Student: The target is a DUF4385 domain-containing protein from the Terrabacteria group, possibly just one domain of it: MSYPYDGVDLRKHPEAYRVGRGEQGVFHAEPYKGELLPLWSFKTEEAARGSSEKIYAKFEGYRDEGDFVGMDVARKYLQMGWTRARRYAKYEGGKKSKPREKEDPEKARAAEAFREKWRTAAEDEEYLRLKEEHRRQNE

The starting design is a 72-residue minibinder: MVRLIKVTVIKNDEGERFVLATYDDGSTLALGEYNVDEEQAKRILEALADLDEDYDTAEDKLKDAVDKVEKE

This is the structural model for those sequences.
Amino acid sequence: MSYPYDGVDLRKHPEAYRVGRGEQGVFHAEPYKGELLPLWSFKTEEAARGSSEKIYAKFEGYRDEGDFVGMDVARKYLQMGWTRARRYAKYEGGKKSKPREKEDPEKARAAEAFREKWRTAAEDEEYLRLKEEHRRQNE
Amino acid sequence: MVRLIKVTVIKNDEGERFVLATYDDGSTLALGEYNVDEEQAKRILEALADLDEDYDTAEDKLKDAVDKVEKE
């Protein structure tokens, strides 16, 4: 199945981008996937902290350029780091059939590193203004 | 209920590999770091060709298949 913007350069054609839900589209939204996925890592607390910092810096850079699609895709990568690390913190091997008796503390801290950056991006006033404008104009 | 339509391997700048699974509704899931290559990803997709499950069950079965292939 293809996403509506598969094969589309979203920097050139931002009107094709759909915000969607949660982390939908993060692996289809070029050129932002190519710019953000190389920075994404959640295996350890240290990796998650470094990754969330680098991805948030990309969010800020996109914000400086007025690039809403870049901002939104970066926010989704932060969300994905949060949800993936949290799943491994709660479940052995990330498998819901194997719940841990207690959360893995390192993986929980990894998840929190992403959640903090995700929340900051999601609540950013410029991001929120551009998101509403994008939805009004294109969705 | 989702079916699995694509499995690929992606790498980040640190050289960590992730298995990327795409379902027939277009949603995509990045699994944790695994030491698998593209031929192993093809085998995972083939092994799960008949998968038709809710997201949670699909993810668990996918992780089981990746774990098995990685140990090979």

Where do they meet?

Tutor: The binder's three strands and nearby loops face a largely nonpolar stretch of the target that includes Phe27, Leu37, Pro38, Trp40 and Phe42. Its second helix faces the target's Arg84 and Arg87 and a loop carrying Lys95 and Lys96. All structures and outcomes here are computed from models of the complex, not measured. Each mutant is compared with the baseline, the best design up to that point.

Student: What happens with L29N and D67S together?

Tutor: The pair is predicted to be tolerated, ranking about level with the baseline, which stays. The binder's Leu29, on strand 3, rests against the target's Arg84, and Asp67, on helix 2, forms a salt bridge with Lys95. Neither contact seems essential, though the mutant's placement is too uncertain to show what replaces them.

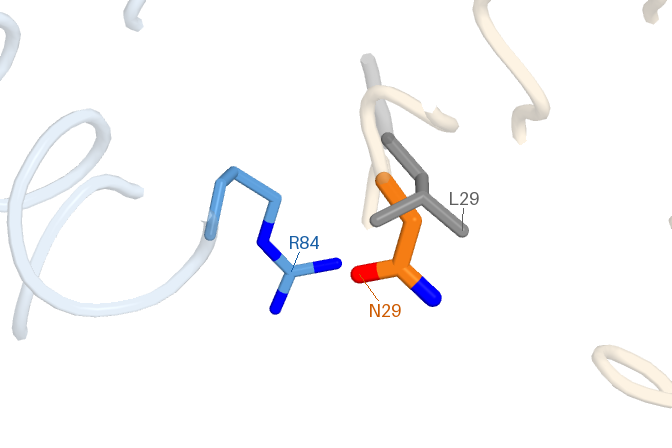
L29N beside the target's Arg84, with the old side chain in gray, the new one in orange and target residues in blue. Throughout, dashed lines are the polar contacts of just the one model drawn; the text counts only contacts that most of the models share.

Student: And A30D, on strand 3?

Tutor: It ranks worse. The binder's Ala30 sits against the target's Phe27 and Trp40. No reliable pose emerges for the mutant, but a carboxylate beside those rings would probably give up water without adequate compensation.

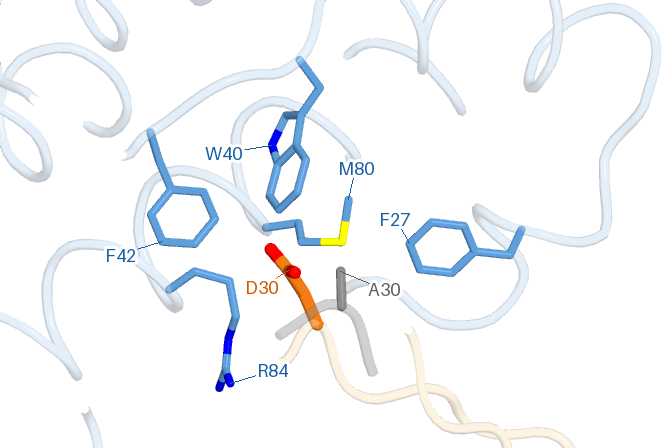
A30D laid onto the earlier design's pose, near the target's Phe27, Trp40 and Arg84.

Student: How does K63H fare, on helix 2?

Tutor: The calculation favors it, and it becomes the baseline. The binder's Lys63 touches the target's Gly94 and Lys95 and hydrogen-bonds to the Gly94 backbone, but its positive charge lies near Arg84 and Arg87. His63 still touches Gly94 and Lys95, adds Tyr88 and hydrogen-bonds to the Gly93 backbone. A mostly neutral ring plausibly relieves the repulsion while filling the space. Elsewhere, the binder's Thr28 loses contact with Phe27.

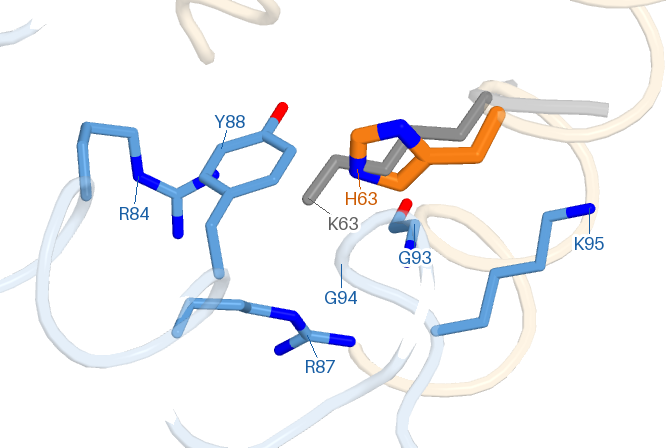
K63H among the target's Arg84, Arg87, Tyr88, Gly93, Gly94 and Lys95.

Student: What about L29M?

Tutor: That edit is predicted to be damaging. In this baseline the binder's Leu29 only grazes the target's Arg84, and the methionine mutant cannot be placed with confidence. So faint a contact doesn't explain the decline.

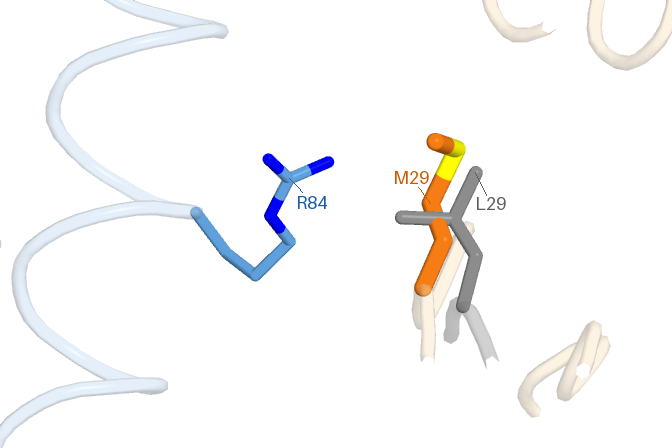
L29M next to the target's Arg84.

Student: Suppose E16N is combined with E59N?

Tutor: The mutant ranks far worse and has no dependable pose. The binder's Glu16, on strand 2, hydrogen-bonds to the target's Ser41 and touches Lys43. Glu59, on helix 2, forms salt bridges with Arg84 and Arg87. Asparagine is shorter and uncharged, so either site could suffer, and we can't divide the blame.

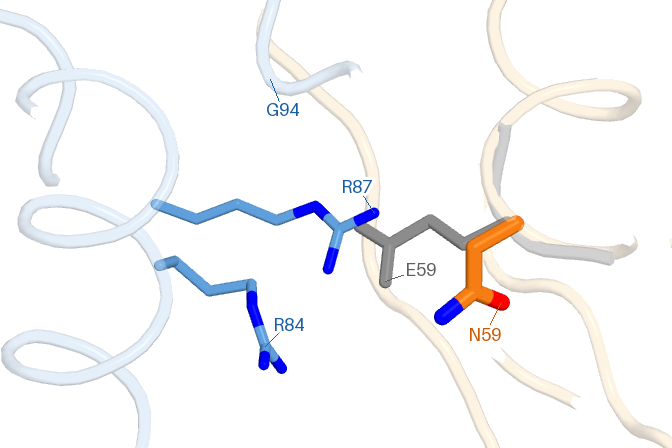
E59N with the target's Arg84, Arg87 and Gly94.

Student: What does D56T do, on helix 2?

Tutor: It is strongly disfavored. The binder's Asp56 pairs with the target's Arg87 and Lys96, and threonine cannot supply that charge. Its branching near the backbone also suits helices poorly. Either could matter, but the predicted complex is too uncertain to tell.

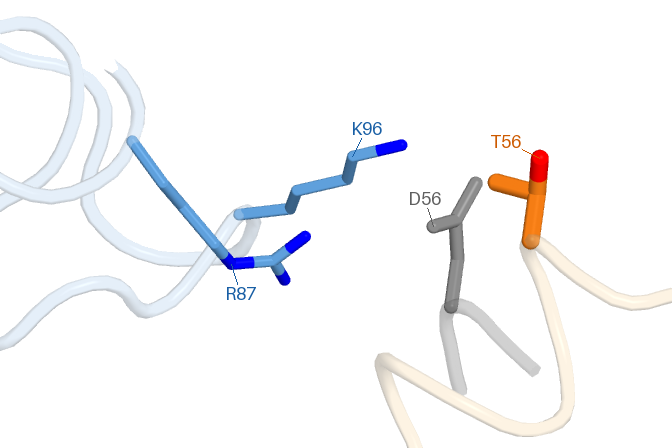
D56T near the target's Arg87 and Lys96.

Student: And L31E with E33I?

Tutor: Together they rank worse, with no trustworthy placement. The binder's Leu31, on strand 3, just brushes the target's Tyr88, while Glu33, in the following loop, makes a salt bridge with Lys43. The cost might come from removing that acid, from charging a nonpolar strand position, or from both.

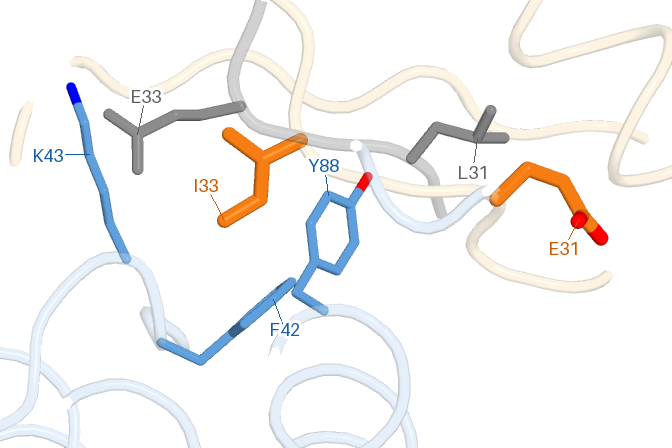
L31E and E33I with the target's Phe42, Lys43 and Tyr88.

Student: How about D13N plus H63V?

Tutor: The calculation disfavors the combination and leaves its pose unresolved. The binder's loop residue Asp13 touches the target's Pro38 through contacts that include a backbone hydrogen bond, which asparagine could in principle keep. Valine at 63 lacks histidine's reach toward Tyr88 and its hydrogen-bonding side chain. That is a plausible cost, but the edits aren't separated.

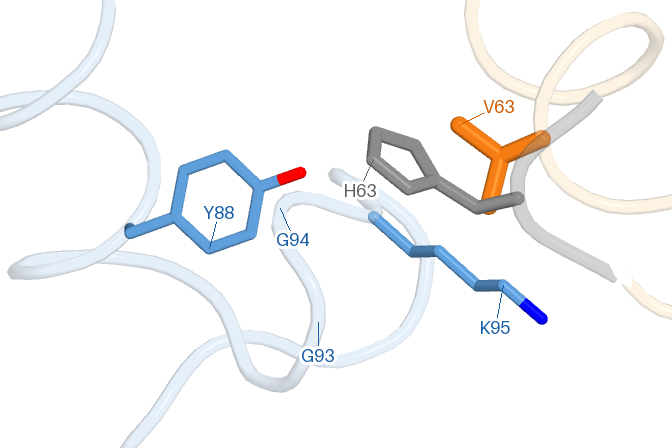
H63V facing the target's Tyr88, Gly93, Gly94 and Lys95.

Student: What if F18M accompanies E59N?

Tutor: This is predicted to be very damaging. The binder's Phe18, on strand 2, lies against the target's Trp40 and Phe42. Methionine keeps the nonpolar character without the ring, though there is no firm model of its fit. E59N is now common to two large declines, which casts suspicion on losing the arginine salt bridges without proving it.

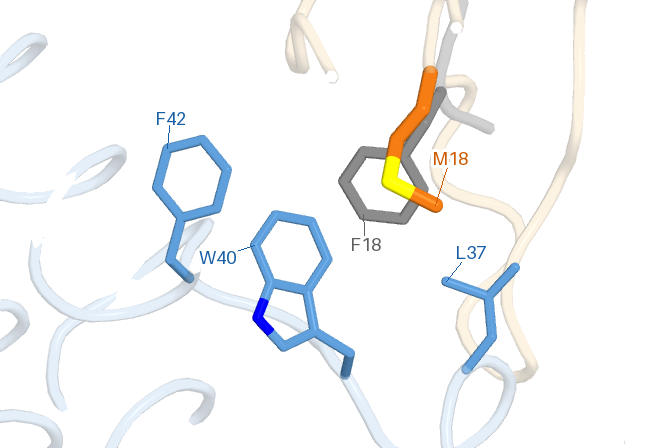
F18M beside the target's Leu37, Trp40 and Phe42.

Student: And I10V with F18L?

Tutor: These are predicted to be tolerated, with a similar rank, so the baseline is unchanged. On the binder's strand 1, Ile10 touches the target's Phe27 and Leu37, whereas Val10 reaches only Leu37. Leu18 keeps Trp40 but lets go of Phe42. New contacts from the binder's Thr22, Gly26 and Thr28 to the target's His28, Gly25 and Val26 may compensate. Meanwhile the binder's Ala30 loses Phe27, and Asp56 loses its salt bridge to Arg87. An aromatic ring at 18 appears optional.

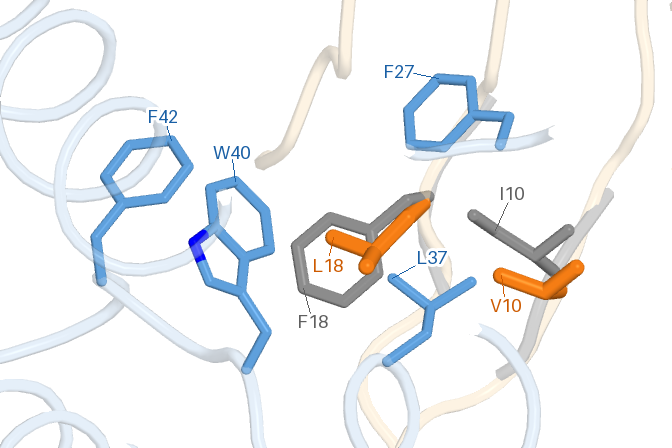
I10V and F18L against the target's Phe27, Leu37, Trp40 and Phe42.

Student: What comes of F18E and L29Y?

Tutor: They rank far below the baseline, and no convincing pose is found. Glutamate would put a charge where the binder's Phe18 meets the target's Trp40 and Phe42, probably a harsher change than leucine. But tyrosine also adds bulk at 29, where leucine hardly reaches Arg84, and it may share responsibility.

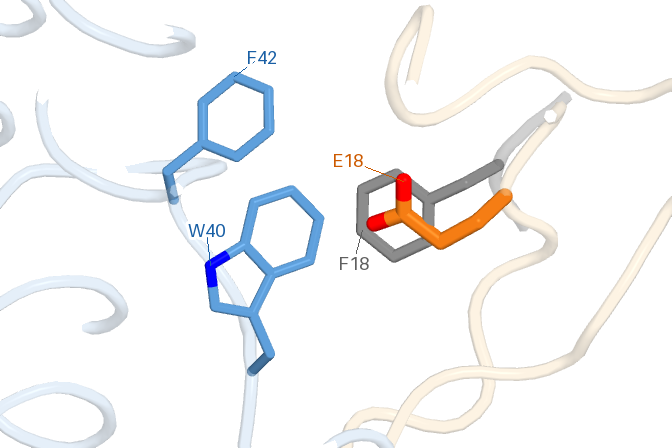
F18E laid onto the earlier design's pose, by the target's Trp40 and Phe42.

Student: What about E59R alone?

Tutor: The calculation heavily disfavors it. The binder's Glu59 balances the target's Arg84 and Arg87, and the edit puts another positive charge there. Repulsion replacing attraction is the natural inference, although the mutant's arrangement is unclear.

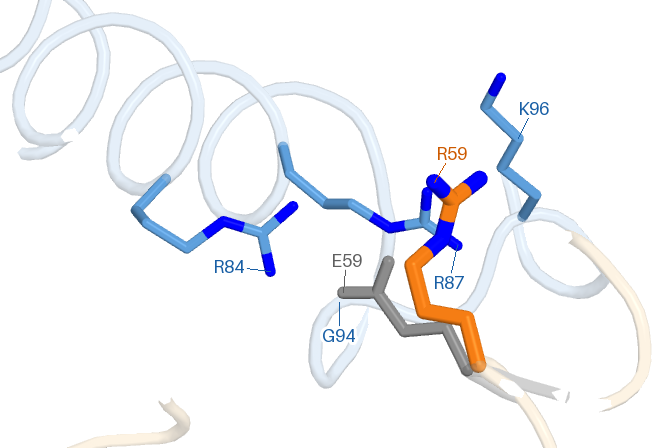
E59R laid onto the earlier design's pose, near the target's Arg84, Arg87 and Lys96.

Student: And the uncharged E59M?

Tutor: It also ranks far worse, without a settled pose. Methionine could lie along the target's Arg87 as the binder's glutamate does, but it cannot form salt bridges. Avoiding repulsion is apparently not enough, and the negative charge itself seems to matter.

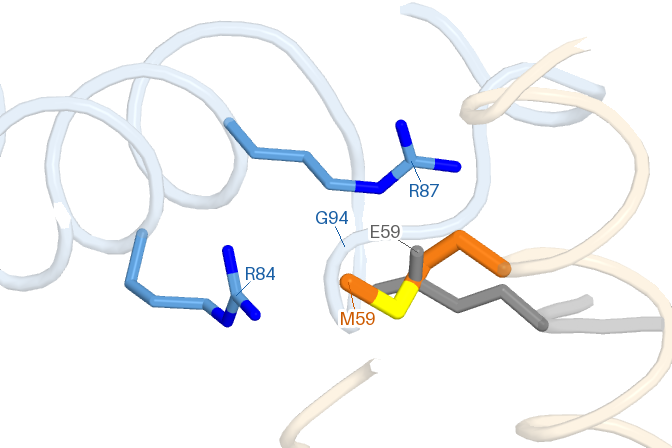
E59M alongside the target's Arg84, Arg87 and Gly94.

Student: How does E33G turn out?

Tutor: It is predicted to be highly damaging. Glycine removes the side chain that the binder uses to touch and pair with the target's Lys43, and it may also loosen the loop. With the mutant's position in doubt, those explanations can't be distinguished.

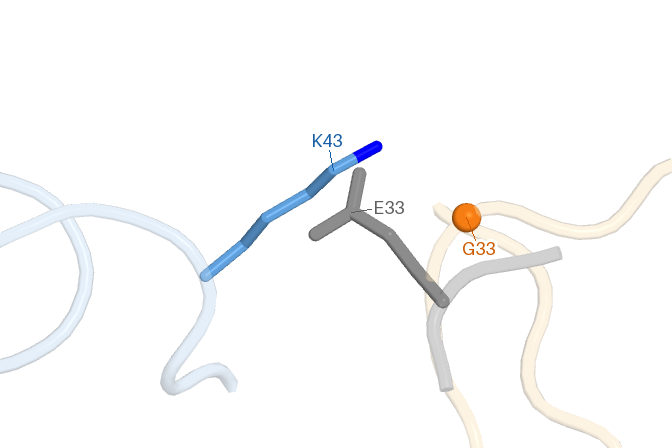
E33G near the target's Lys43.

Student: What happens with E16K and L20E, both on strand 2?

Tutor: The pair is strongly disfavored and yields no credible placement. Lysine replaces the binder's Glu16, which hydrogen-bonds to the target's Ser41, and brings a like charge toward Lys43. Glutamate replaces Leu20, which covers the target's Phe27. Both look chemically mismatched, so neither can be singled out.

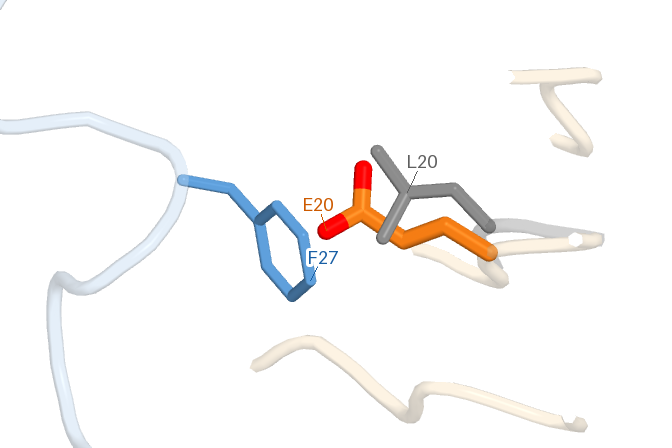
L20E laid onto the earlier design's pose, next to the target's Phe27.

Student: And E59L with H63F?

Tutor: That mutant ranks much worse, and how it sits is uncertain. Leucine gives up the binder's salt bridges to the target's Arg84 and Arg87. Phenylalanine keeps a ring at 63 but has no side-chain hydrogen bond to offer the target's loop. Given E59M, the lost charge could suffice, so we learn little about phenylalanine.

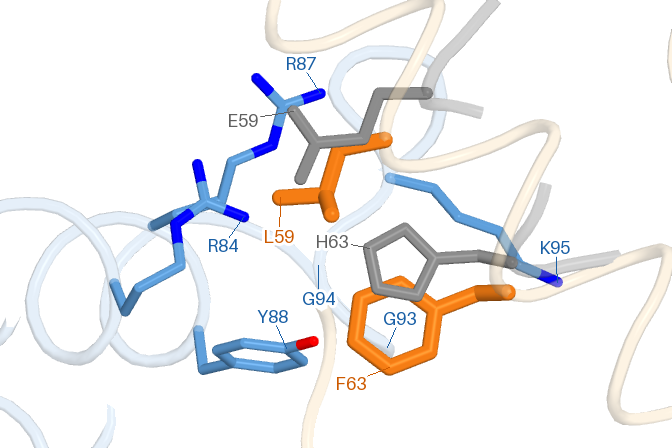
E59L and H63F laid onto the earlier design's pose, among the target's Arg84, Arg87, Tyr88 and Lys95.

Student: What about L29I with A30I?

Tutor: The calculation strongly favors this pair, which becomes the baseline. In the previous baseline, the binder's Ala30 touches only the target's Phe27. Ile30 reaches Phe27, Trp40, Met80 and Arg84, and its backbone hydrogen-bonds to Arg84. Ile29 trades leucine's faint touch on Arg84 for no lasting contact. Filling nonpolar space at 30 is the likelier explanation, but isoleucine suits strands, and neither edit is isolated.

Elsewhere, the binder's Thr28 regains Phe27 while Ile10 loses it. Asp56 also drops its salt bridge to Arg87, so that bridge alone is unlikely to explain D56T.

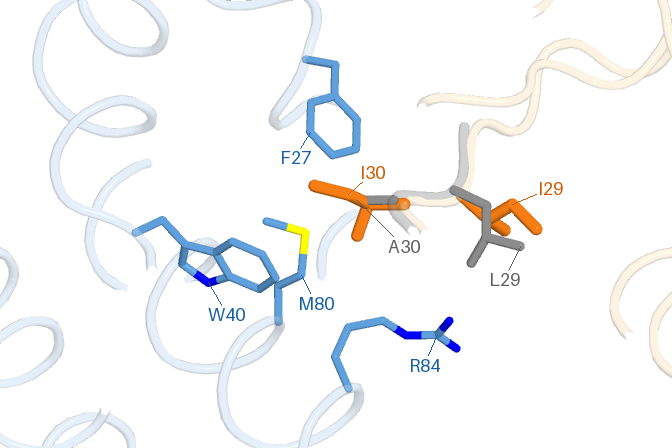
L29I and A30I with the target's Phe27, Trp40, Met80 and Arg84.

Student: And D13V?

Tutor: It ranks worse. Like Asp13, the binder's Val13 touches the target's Pro38 and keeps the backbone hydrogen bond, so the contacts don't account for this. Aspartate may simply suit the loop's shape or exposure better.

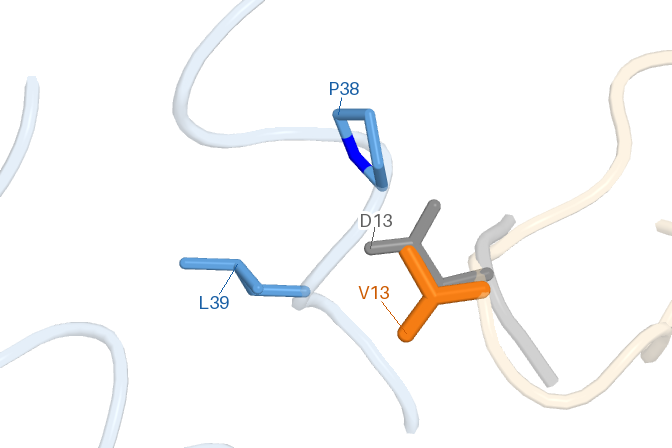
D13V beside the target's Pro38 and Leu39.

Student: How does I10L fare?

Tutor: It is predicted to be advantageous and is carried forward. The binder's Ile10 now touches only the target's Leu37, whereas Leu10 reaches Phe27 too, presumably because it branches farther from the backbone. Other contacts shift as well. The binder's Gly26 gains a backbone hydrogen bond to His28, and Glu33 moves toward Tyr88 and a salt bridge with Lys107, no longer resting against Lys43. Phe18 loses Phe42, and Ile30 loses Met80, so the gain may not be purely local.

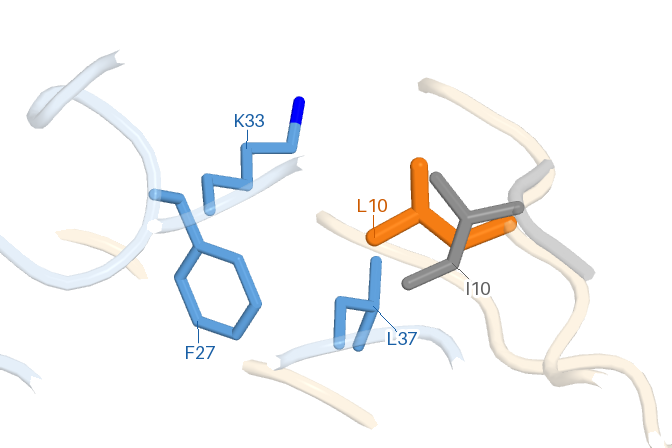
I10L near the target's Phe27, Lys33 and Leu37.

Student: Which design is best overall?

Tutor: The one carrying I10L, L29I, A30I and K63H. It ranks far better than the start, and its interface is predicted with confidence. Its sequence is: MVRLIKVTVLKNDEGERFVLATYDDGSTIILGEYNVDEEQAKRILEALADLDEDYDTAEDKLHDAVDKVEKE

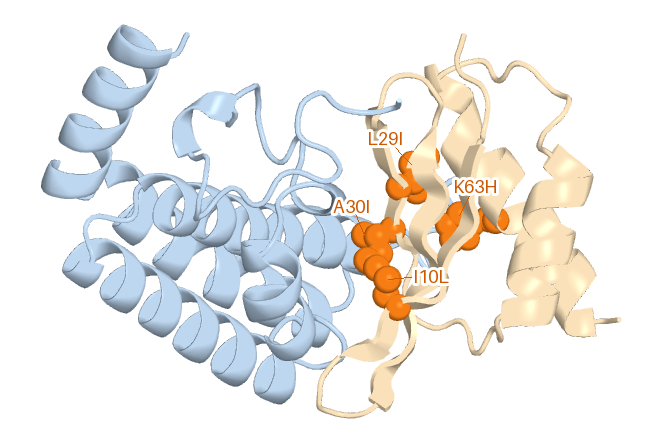
The whole final complex, with the target in pale blue, the binder in pale orange and side chains that differ from the start as orange spheres.

Student: So what does this target want from a binder?

Tutor: The predictions favor nonpolar strand residues over the target's Phe27, Leu37 and Trp40. On the binder, that means leucine at 10 and 20, phenylalanine or perhaps leucine at 18, and isoleucine at 30, supported only in combination with Ile29. Hydrogen bonds from the binder's Asn12, Asp13, Glu16, Gly26 and Gly32 border this patch.

Opposite the target's Arg84 and Arg87, they favor negative charge, most clearly the binder's Glu59, with Asp60 also pairing with Arg87. Histidine is preferred to lysine at 63, against the target's Gly94 and Lys95. Glu33 is worth keeping, as are Asp13 and Asp56, although the reasons for those two are unclear and Asp56 makes no steady contact in the final model. The salt bridge from Asp67 to Lys95 looks more dispensable.

The calculation disfavors a neutral or positive residue at 59, glycine at 33, methionine at 29 and aspartate at 30. Acids at 18 and 20 also look risky, though that evidence comes only from paired edits.